# Substitutions in a minibinder against a bacterial GNAT family N-acetyltransferase

The starting design was a 66-residue minibinder that lay with its first strand paired against a strand of the target, a bacterial GNAT family N-acetyltransferase. All structures and outcomes were computed, and none was measured in a laboratory.

Target sequence: MRAGGKYALVPIREEDMQAIRIWRNDQIDVLRQRAPLSEEDQRRYYERVVRPSFDDPKPDLILFSYLLDGVLIGYGGLTHIDWDAERAEVSFLLETARTADEKRYADEFGIFLRMLQDVAFGDLGLNRLFAETYDIRPHHVAVLEQNGFEPEGRLRQHVKIRGRFVDALVHGCLKAWWERERSVLER

Starting design: MEELRLLAIIQADGEDDSDDAAVAEAERLIKELGLKGIVRIVYRTKSGKVYYFRYHKKKLRYYYVR

Modelled complex:
């Protein structure tokens, strides 16, 4: 057993999909999801969207199961991948029970963001990651900004949540910034 | 881009600075998680040494230390 734990991003696993469905339904207000997902909805999503993406040489979606010491704690990855523009959107969701502890959230989302940057910039050759965050999640926004993302804009009244208009915040992260940080650390 | 869609990345901490300990842990994790594609492993020791391993099809292809 090792101090600090073992965090992993592995290709999203079929056996994780129903846990992910439950977490998405629990946290629906922070997601673009418009209605709760049934078990059948999630099974169809896996069969029609996730599994075929493994066979696509240029997928628009690359998802990971997020593990701590082999145990599923969340999921996420790259969505809306544009290979010509070399950019992708960040997707992330932590197990619902883990979101209550702000320090744990900051640590685990931060680790996820850094590992995702290594994949996107170091292995996939992308140039840019971006994220859209509803302006009801100041802690989530702070973690992005502490982990290589910079604010780029505010989409005013972009969504409606429980009858109220809410802004969306846009952040970006560039390969050049990631490369600069690596160069400093190697000194 | 072949097989990059099956990429996994693992970060692990250890107390032992030896190459052998780092390799043994990397191979244990690959087996435990059933990873078949490209696997990047970052192994950090308490002394601050960081190993970066790249495995493909369960074979170590290269590594470097920082």
């Amino acid at each position: 057993m090792r101090a600090g734990g073992k965090y992993a991003l592995v290709p999203i696993r079929e056996e994780d999909m129903q846990a992910i469905r439950i977490w998405r339904n629990d946290q629906i207000d922070v997601l673009r999801q418009r209605a709760p997902l049934s078990e059948e909805d999630q099974r169809r999503y896996y069969e029609r969207v996730v599994r075929p993406s493994f066979d696509d040489p240029k997928p628009d979606l690359i998802l990971f199961s997020y593990l701590l010491d082999g145990v599923l704690i969340g999921y996420g990855g790259l969505t809306h991948i544009d290979w010509d523009a070399e950019r992708a959107e960040v997707s992330f969701l932590l197990e619902t029970a883990r979101t209550a502890d702000e320090k744990r959230y900051a640590d685990e989302f931060g680790i996820f963001l850094r590992m995702l940057q290594d994949v996107a910039f170091g292995d996939l050759g992308l140039n840019r990651l971006f994220a859209e965050t509803y302006d009801i999640r100041p802690h989530h926004v702070a973690v992005l900004e502490q982990n290589g993302f910079e604010p780029e804009g505010r989409l005013r009244q972009h969504v409606k949540i429980r009858g109220r208009f809410v802004d969306a915040l846009v952040h970006g992260c560039l390969k050049a910034w990631w490369e600069r940080e690596r160069s400093v650390l190697e000194r | 881009m072949e097989e990059l869609r099956l990429l996994a990345i693992i970060q692990a901490d250890g107390e032992d600075d030896s190459d052998d300990a780092a390799v043994a842990e990397a191979e244990r994790l690959i087996k435990e998680l059933g990873l078949k594609g490209i696997v990047r492993i970052v192994y950090r020791t308490k002394s601050g040494k960081v190993y970066y391993f790249r495995y493909h099809k369960k074979k170590l292809r290269y590594y470097y230390v920082r």

Binder I9 and Q11 formed backbone hydrogen bonds with target L9 and Y7, respectively, and both rested against target M115. In the binder's preceding loop, R5 reached target F54, D56 and P59, while L7 met target V119 and D123. Binder R40 and R54 each formed a salt bridge with target D123. Each trial modified the best design so far, called the working design.

## Trial 1: A8L+L29Y+R40M

With A8L+L29Y+R40M, predicted binding went down sharply. Binder A8 had touched target V10, L29 had touched target K6, and R40 had paired with target D123. The variant could not be placed reliably. Removing the arginine's charge or crowding the strand are possible causes, but the substitutions were not separated.

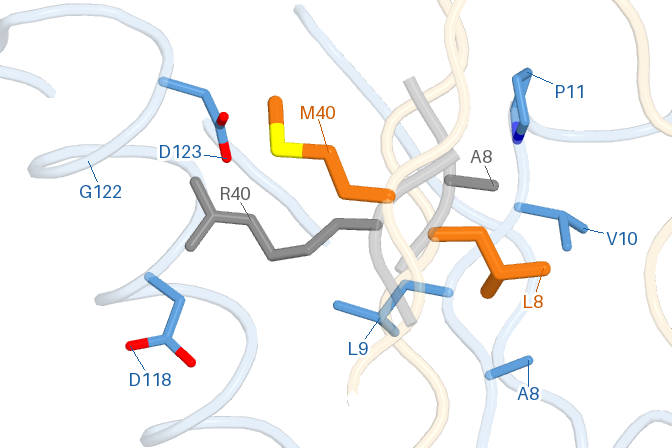
Binder A8L and R40M on the earlier pose near target V10 and D123, with old side chains gray, new ones orange and target residues blue. Throughout, dashed lines are the polar contacts of just the one model drawn; the description keeps to bonds found in a majority of the models.

## Trial 2: L7I

In the case of L7I, modelled binding suffered greatly. The binder's loop leucine had lain against target V119 and D123, and isoleucine yielded no dependable pose. Both are hydrophobic and equal in size, so branching nearer the backbone may have fitted poorly in this version of the interface.

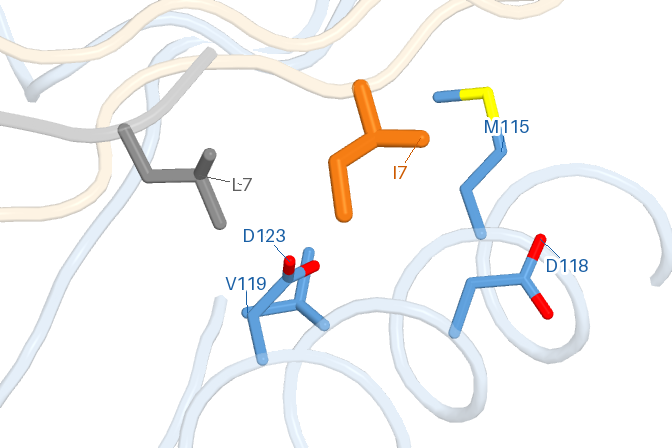
Binder L7I on the earlier pose, beside target V119 and D123.

## Trial 3: L6Y+Q11V+R40Y

Relative to the working design, L6Y+Q11V+R40Y greatly weakened the predicted association. Binder L6 had contacted target P11, and Q11 had contacted target Y7 and M115. R40Y again removed a positive partner for target D123, but with the new placement uncertain, no single substitution could be blamed.

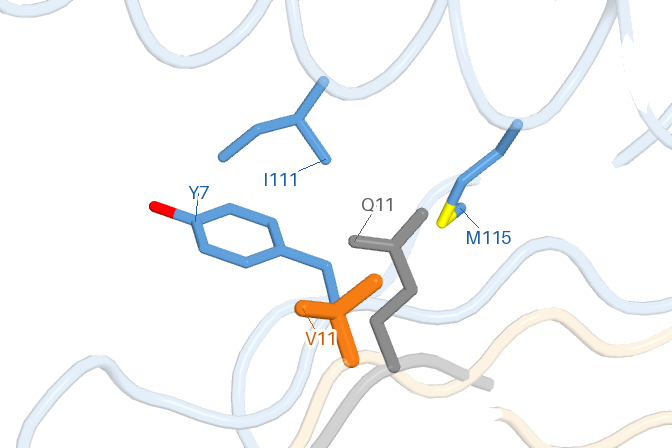
Binder Q11V on the earlier pose, with target Y7, I111 and M115.

## Trial 4: R5P+L7W

Following R5P+L7W, the binder was predicted to bind more weakly. Proline lost the arginine's hydrogen bonds to the backbone of target F54 and D56. Tryptophan reached further than leucine, adding target I62, F64 and L124, but the pose shifted and binder L4 and L35 left target L124 and V10. The added hydrophobic contact apparently did not offset these losses.

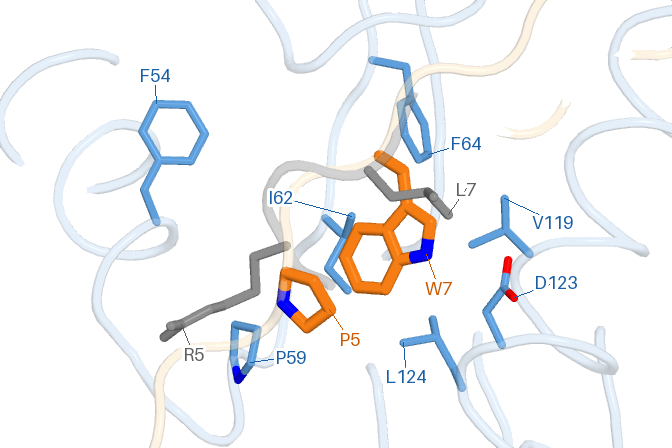
Binder R5P and L7W among target F54, I62, F64, V119 and L124.

## Trial 5: L7A

Computed binding fell steeply with L7A, and no reliable pose remained. Alanine's methyl group was probably too small to replace the binder leucine against target V119 and D123.

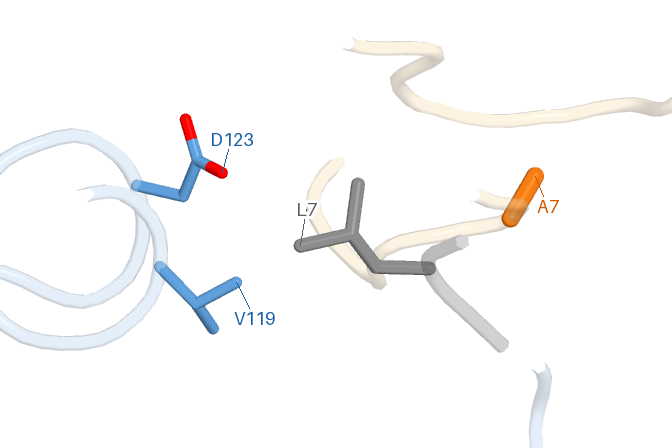
Binder L7A beside target V119 and D123.

## Trial 6: L7N

As for L7N, predicted binding suffered, and the binder's placement was uncertain. Asparagine approaches leucine in size, but its polar amide was probably a poor partner for the nonpolar side chain of target V119.

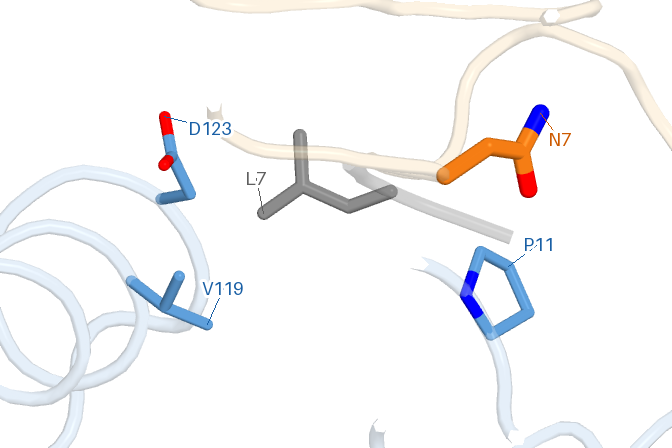
Binder L7N with target P11, V119 and D123.

## Trial 7: I9L+I10M

Compared with the working design, I9L+I10M weakened the modelled association. In the binder's pairing strand, I9 had contacted target L9, M115 and D118, and I10 had contacted target A8. No trustworthy pose emerged. Isoleucine favors strand conformations, so replacing both may have loosened the pairing.

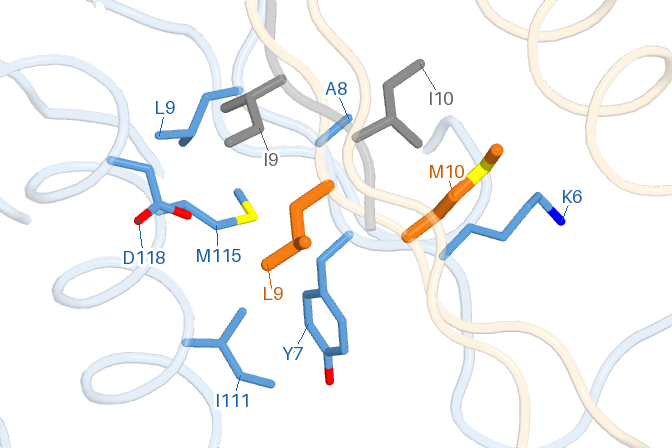
Binder I9L and I10M on the earlier pose, near target A8, L9, M115 and D118.

## Trial 8: R5Q

After R5Q, the binder was expected to bind more strongly. Glutamine stayed against target F54 but gave up the arginine's hydrogen bonds and its contacts with target D56 and P59. These changes did not explain the gain from a shorter, neutral side chain. R5Q was carried forward.

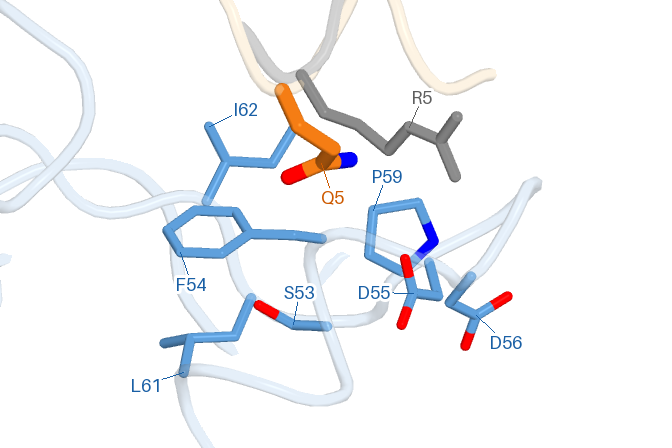
Binder R5Q near target S53, F54, D56 and P59.

## Trial 9: S18T+V42L+V65I

With S18T+V42L+V65I, predicted binding dropped a long way, leaving no dependable pose. Binder S18 and V65 lay in loops and V42 in the second strand. None had touched the target consistently, so the contacts offered no explanation.

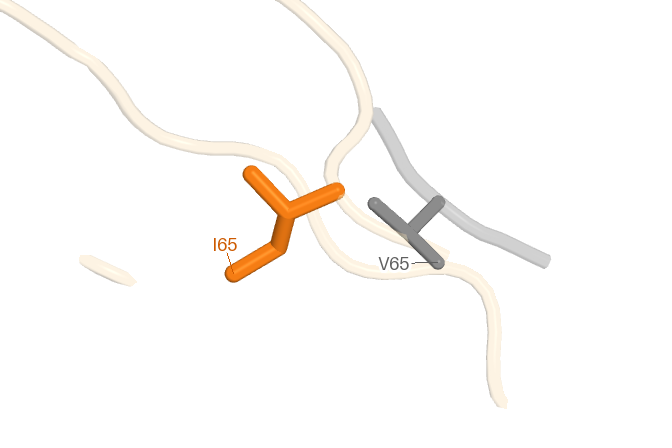
Binder V65I on the earlier pose, with no target residue close enough to draw.

## Trial 10: L7I+Y52R

For L7I+Y52R, modelled binding suffered badly. Binder L7 had met target V119 and D123, whereas Y52, in the third strand, had no stable target partner. The variant could not be placed with confidence. This resembled L7I alone and left the arginine's own effect unknown.

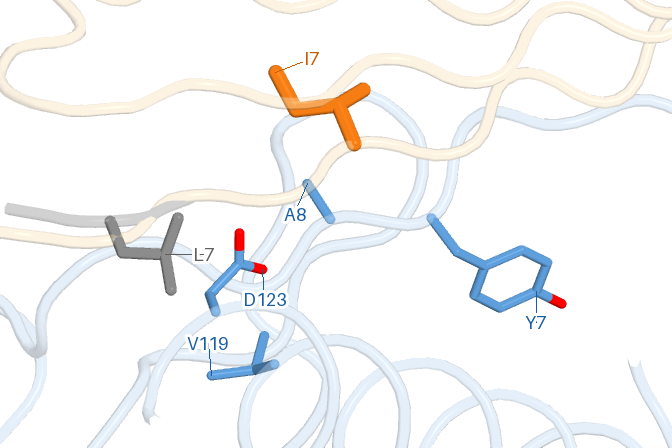
Binder L7I on the earlier pose, with target Y7, A8, V119 and D123.

## Trial 11: I9A+V42L+Y52R

Relative to the working design, I9A+V42L+Y52R strengthened the predicted association. Binder A9 kept the backbone bond to target L9 and the contact with M115, but no longer reached target D118 or V119. Binder R52 formed salt bridges with target D118 and E186, despite the like charge of target R182 nearby, and binder R40 settled against target D118. Binder L42 stayed off the interface.

The smaller alanine may have made room for the arginines around target D118, although no effect was isolated. All three substitutions were kept.

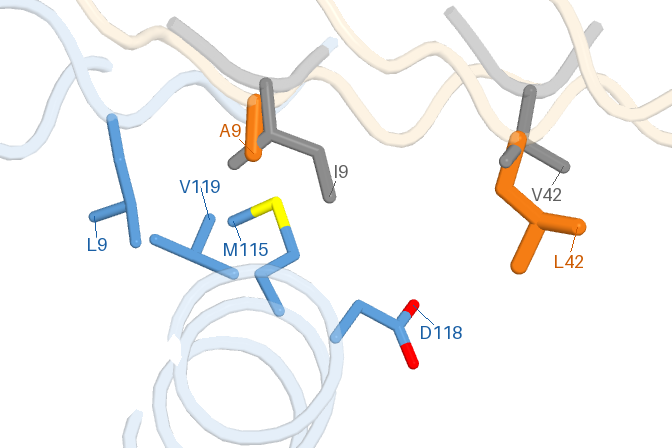
Binder I9A and V42L with target L9, M115, D118 and V119.

## Trial 12: Q5P+L7W+A9I

Following Q5P+L7W+A9I, the binder was predicted to bind far more weakly, and its position was uncertain. Binder Q5 had hydrogen-bonded to the backbone of target S53, L7 had touched target D123 and L124, and A9 had touched target M115. Proline's inability to donate a hydrogen bond, or the added bulk at the other two positions, could have contributed.

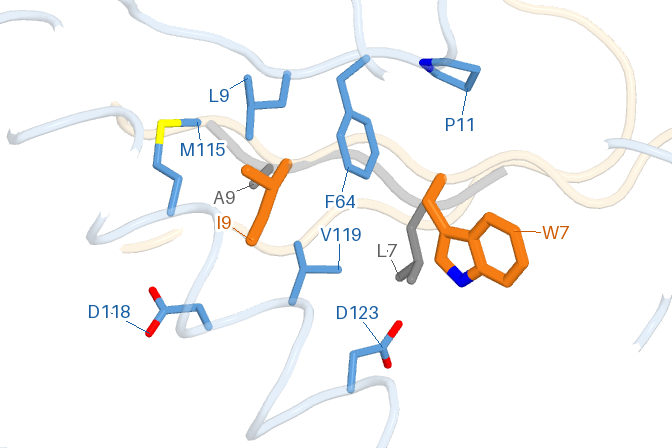
Binder L7W and A9I near target F64, M115, D118, V119 and D123.

## Trial 13: L4E+A9I

Computed binding went down sharply with L4E+A9I. Glutamate lost the binder leucine's hydrophobic contact with target L124. Binder I9 regained target D118 and V119, while binder R40 moved its packing from target D118 to D123. Contacts with target F54 and I111 also disappeared. This fitted the idea of crowding near target D118, but the new charge in the loop could equally have been responsible.

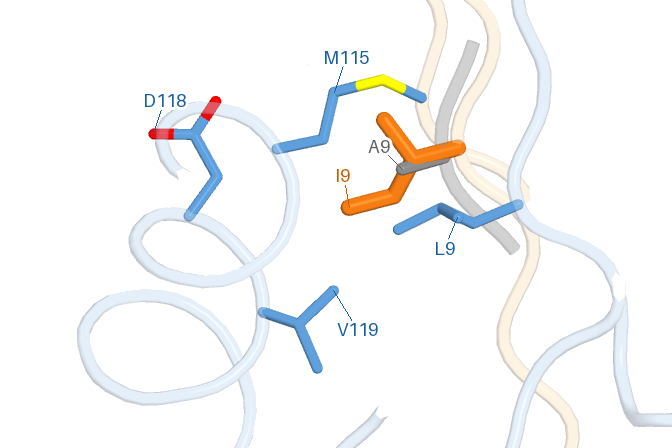
Binder A9I against target L9, M115, D118 and V119.

## Trial 14: E2S+L7I

In the case of E2S+L7I, predicted binding improved. Binder I7 kept target L124 and exchanged target D123 for V119, giving it wholly nonpolar partners. Binder E2 had only grazed target F54 and D55, and serine made no lasting contact. The gain came despite losses elsewhere, including the salt bridge from binder R52 to target E186.

L7I had been harmful earlier, so the intervening substitutions may have changed its fit. Alternatively, E2S may have helped by removing a negative charge near target D55. Both were carried forward.

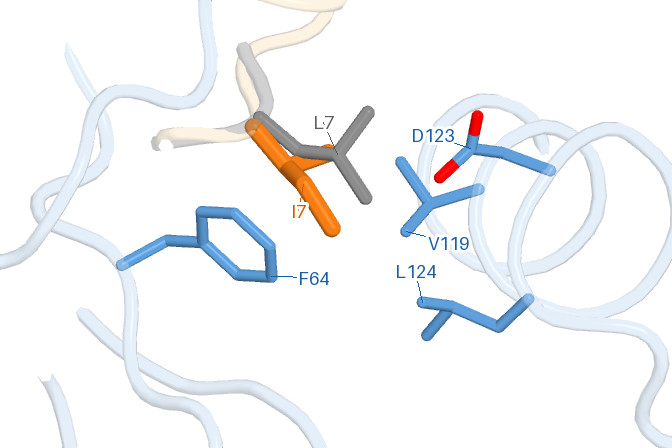
Binder L7I among target F64, V119, D123 and L124.

## Trial 15: L33V

Compared with the working design, L33V weakened the modelled association. Leucine had reached target V10 from the binder's helix, and valine, presumably too short, did not. New contacts from binder Q5 to target S53 and I62 did not compensate.

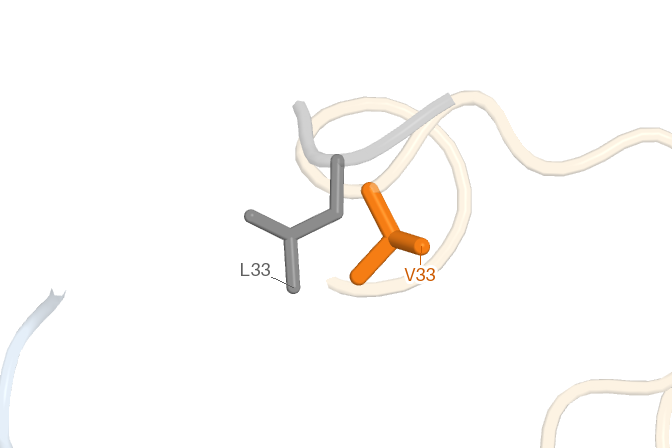
Binder L33V, with the old binder laid onto the new pose and no target residue close enough to draw.

## Trial 16: D13H

After D13H, the binder was expected to bind more strongly. At the end of its pairing strand, aspartate had touched target G5. Histidine kept that contact, lay against target G4 and hydrogen-bonded to its backbone, plausibly because glycines leave the main chain accessible to a ring. Binder Q5 and R40 also gained hydrogen bonds, and binder L35 regained target V10. D13H was kept.

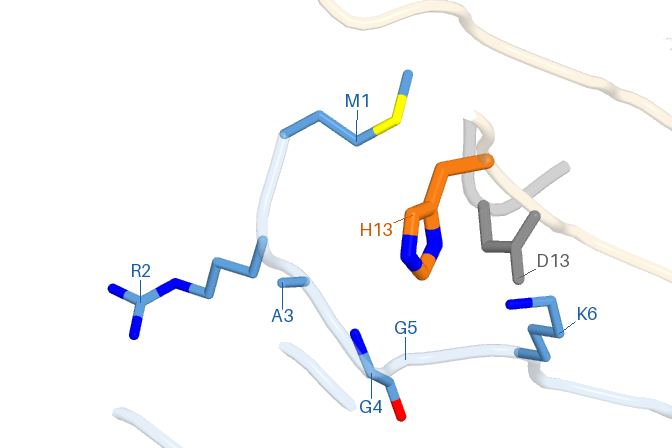
Binder D13H beside target A3, G4, G5 and K6.

## Trial 17: L6Q+E15D+S18T

With L6Q+E15D+S18T, predicted binding stayed about level. Binder position 6 only brushed target P11 before and after, and loop positions 15 and 18 remained off the interface. Gains at target K6 may have balanced contacts that binder R40 lost with target D118 and G122. The substitutions were not retained.

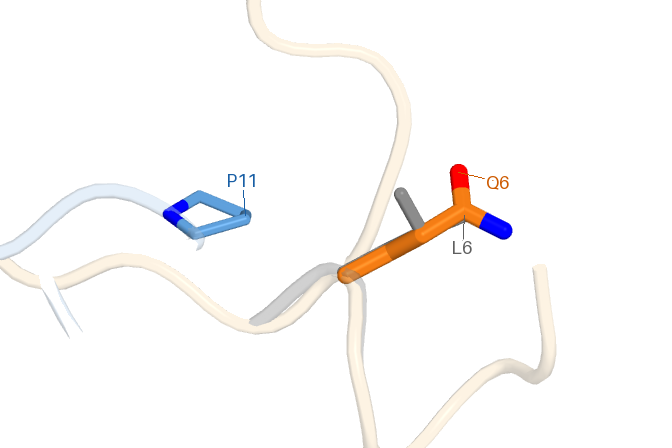
Binder L6Q next to target P11.

## Trial 18: Q11F

As for Q11F, modelled binding suffered greatly. Phenylalanine kept the backbone bond to target Y7 and the contact with I111, and added packing against target Y7 and M115. However, binder H13 lost target G4, and binder Q5 lost a hydrogen bond to target S53. Accommodating the ring may have disturbed both ends of the binding segment.

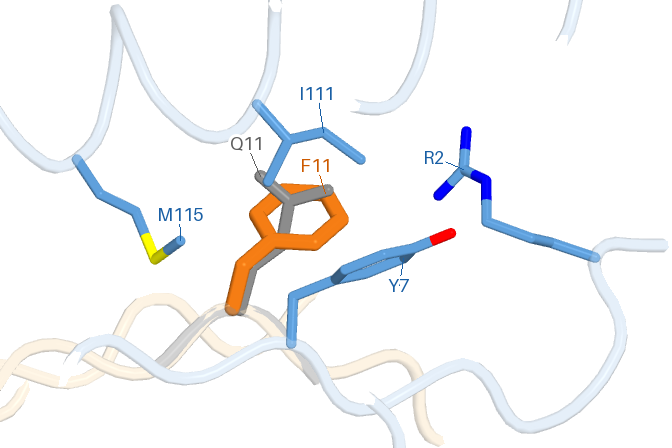
Binder Q11F with target R2, Y7, I111 and M115.

## The final design and what the predictions favored

The best design came from trial 16 and carried E2S+R5Q+L7I+I9A+D13H+V42L+Y52R. It was predicted to bind far better than the start, through a confidently modelled interface.

Final design: MSELQLIAAIQAHGEDDSDDAAVAEAERLIKELGLKGIVRILYRTKSGKVYRFRYHKKKLRYYYVR

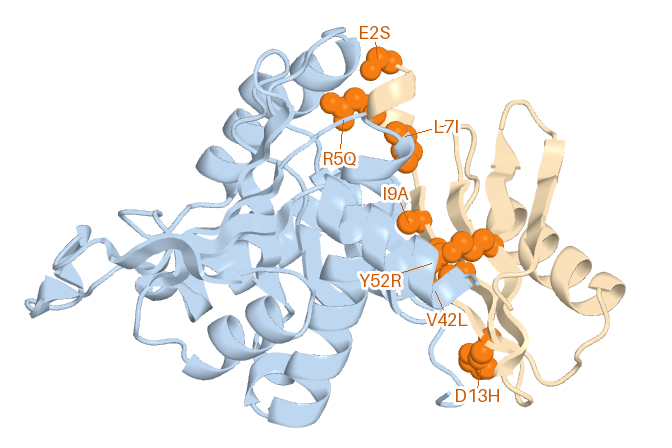
The whole final complex, with the target pale blue, the binder pale orange and side chains that differ from the start as orange spheres.

The predictions favored a binder strand paired with target Y7 and L9, carrying a small alanine at position 9, glutamine at 11 and histidine at 13 to reach target G4. In the preceding loop, they favored glutamine at 5 near target S53 and F54, and medium-sized hydrophobic residues at 4 and 7 against the patch formed by target W83, V119 and L124. Binder arginines at 40, 52 and 54 complemented acidic target D118, D123 and E186. Support for binder I7, A9 and R52 came only from combined substitutions, and isoleucine at 7 was unfavorable in earlier backgrounds.

The predictions argued against a tiny or polar side chain at binder position 7, phenylalanine at 11 and shortening L33. Combinations with glutamate at 4, proline at 5, tryptophan at 7 or a replacement for R40 also fared poorly. Extra local packing was not enough when contacts elsewhere along the interface were lost.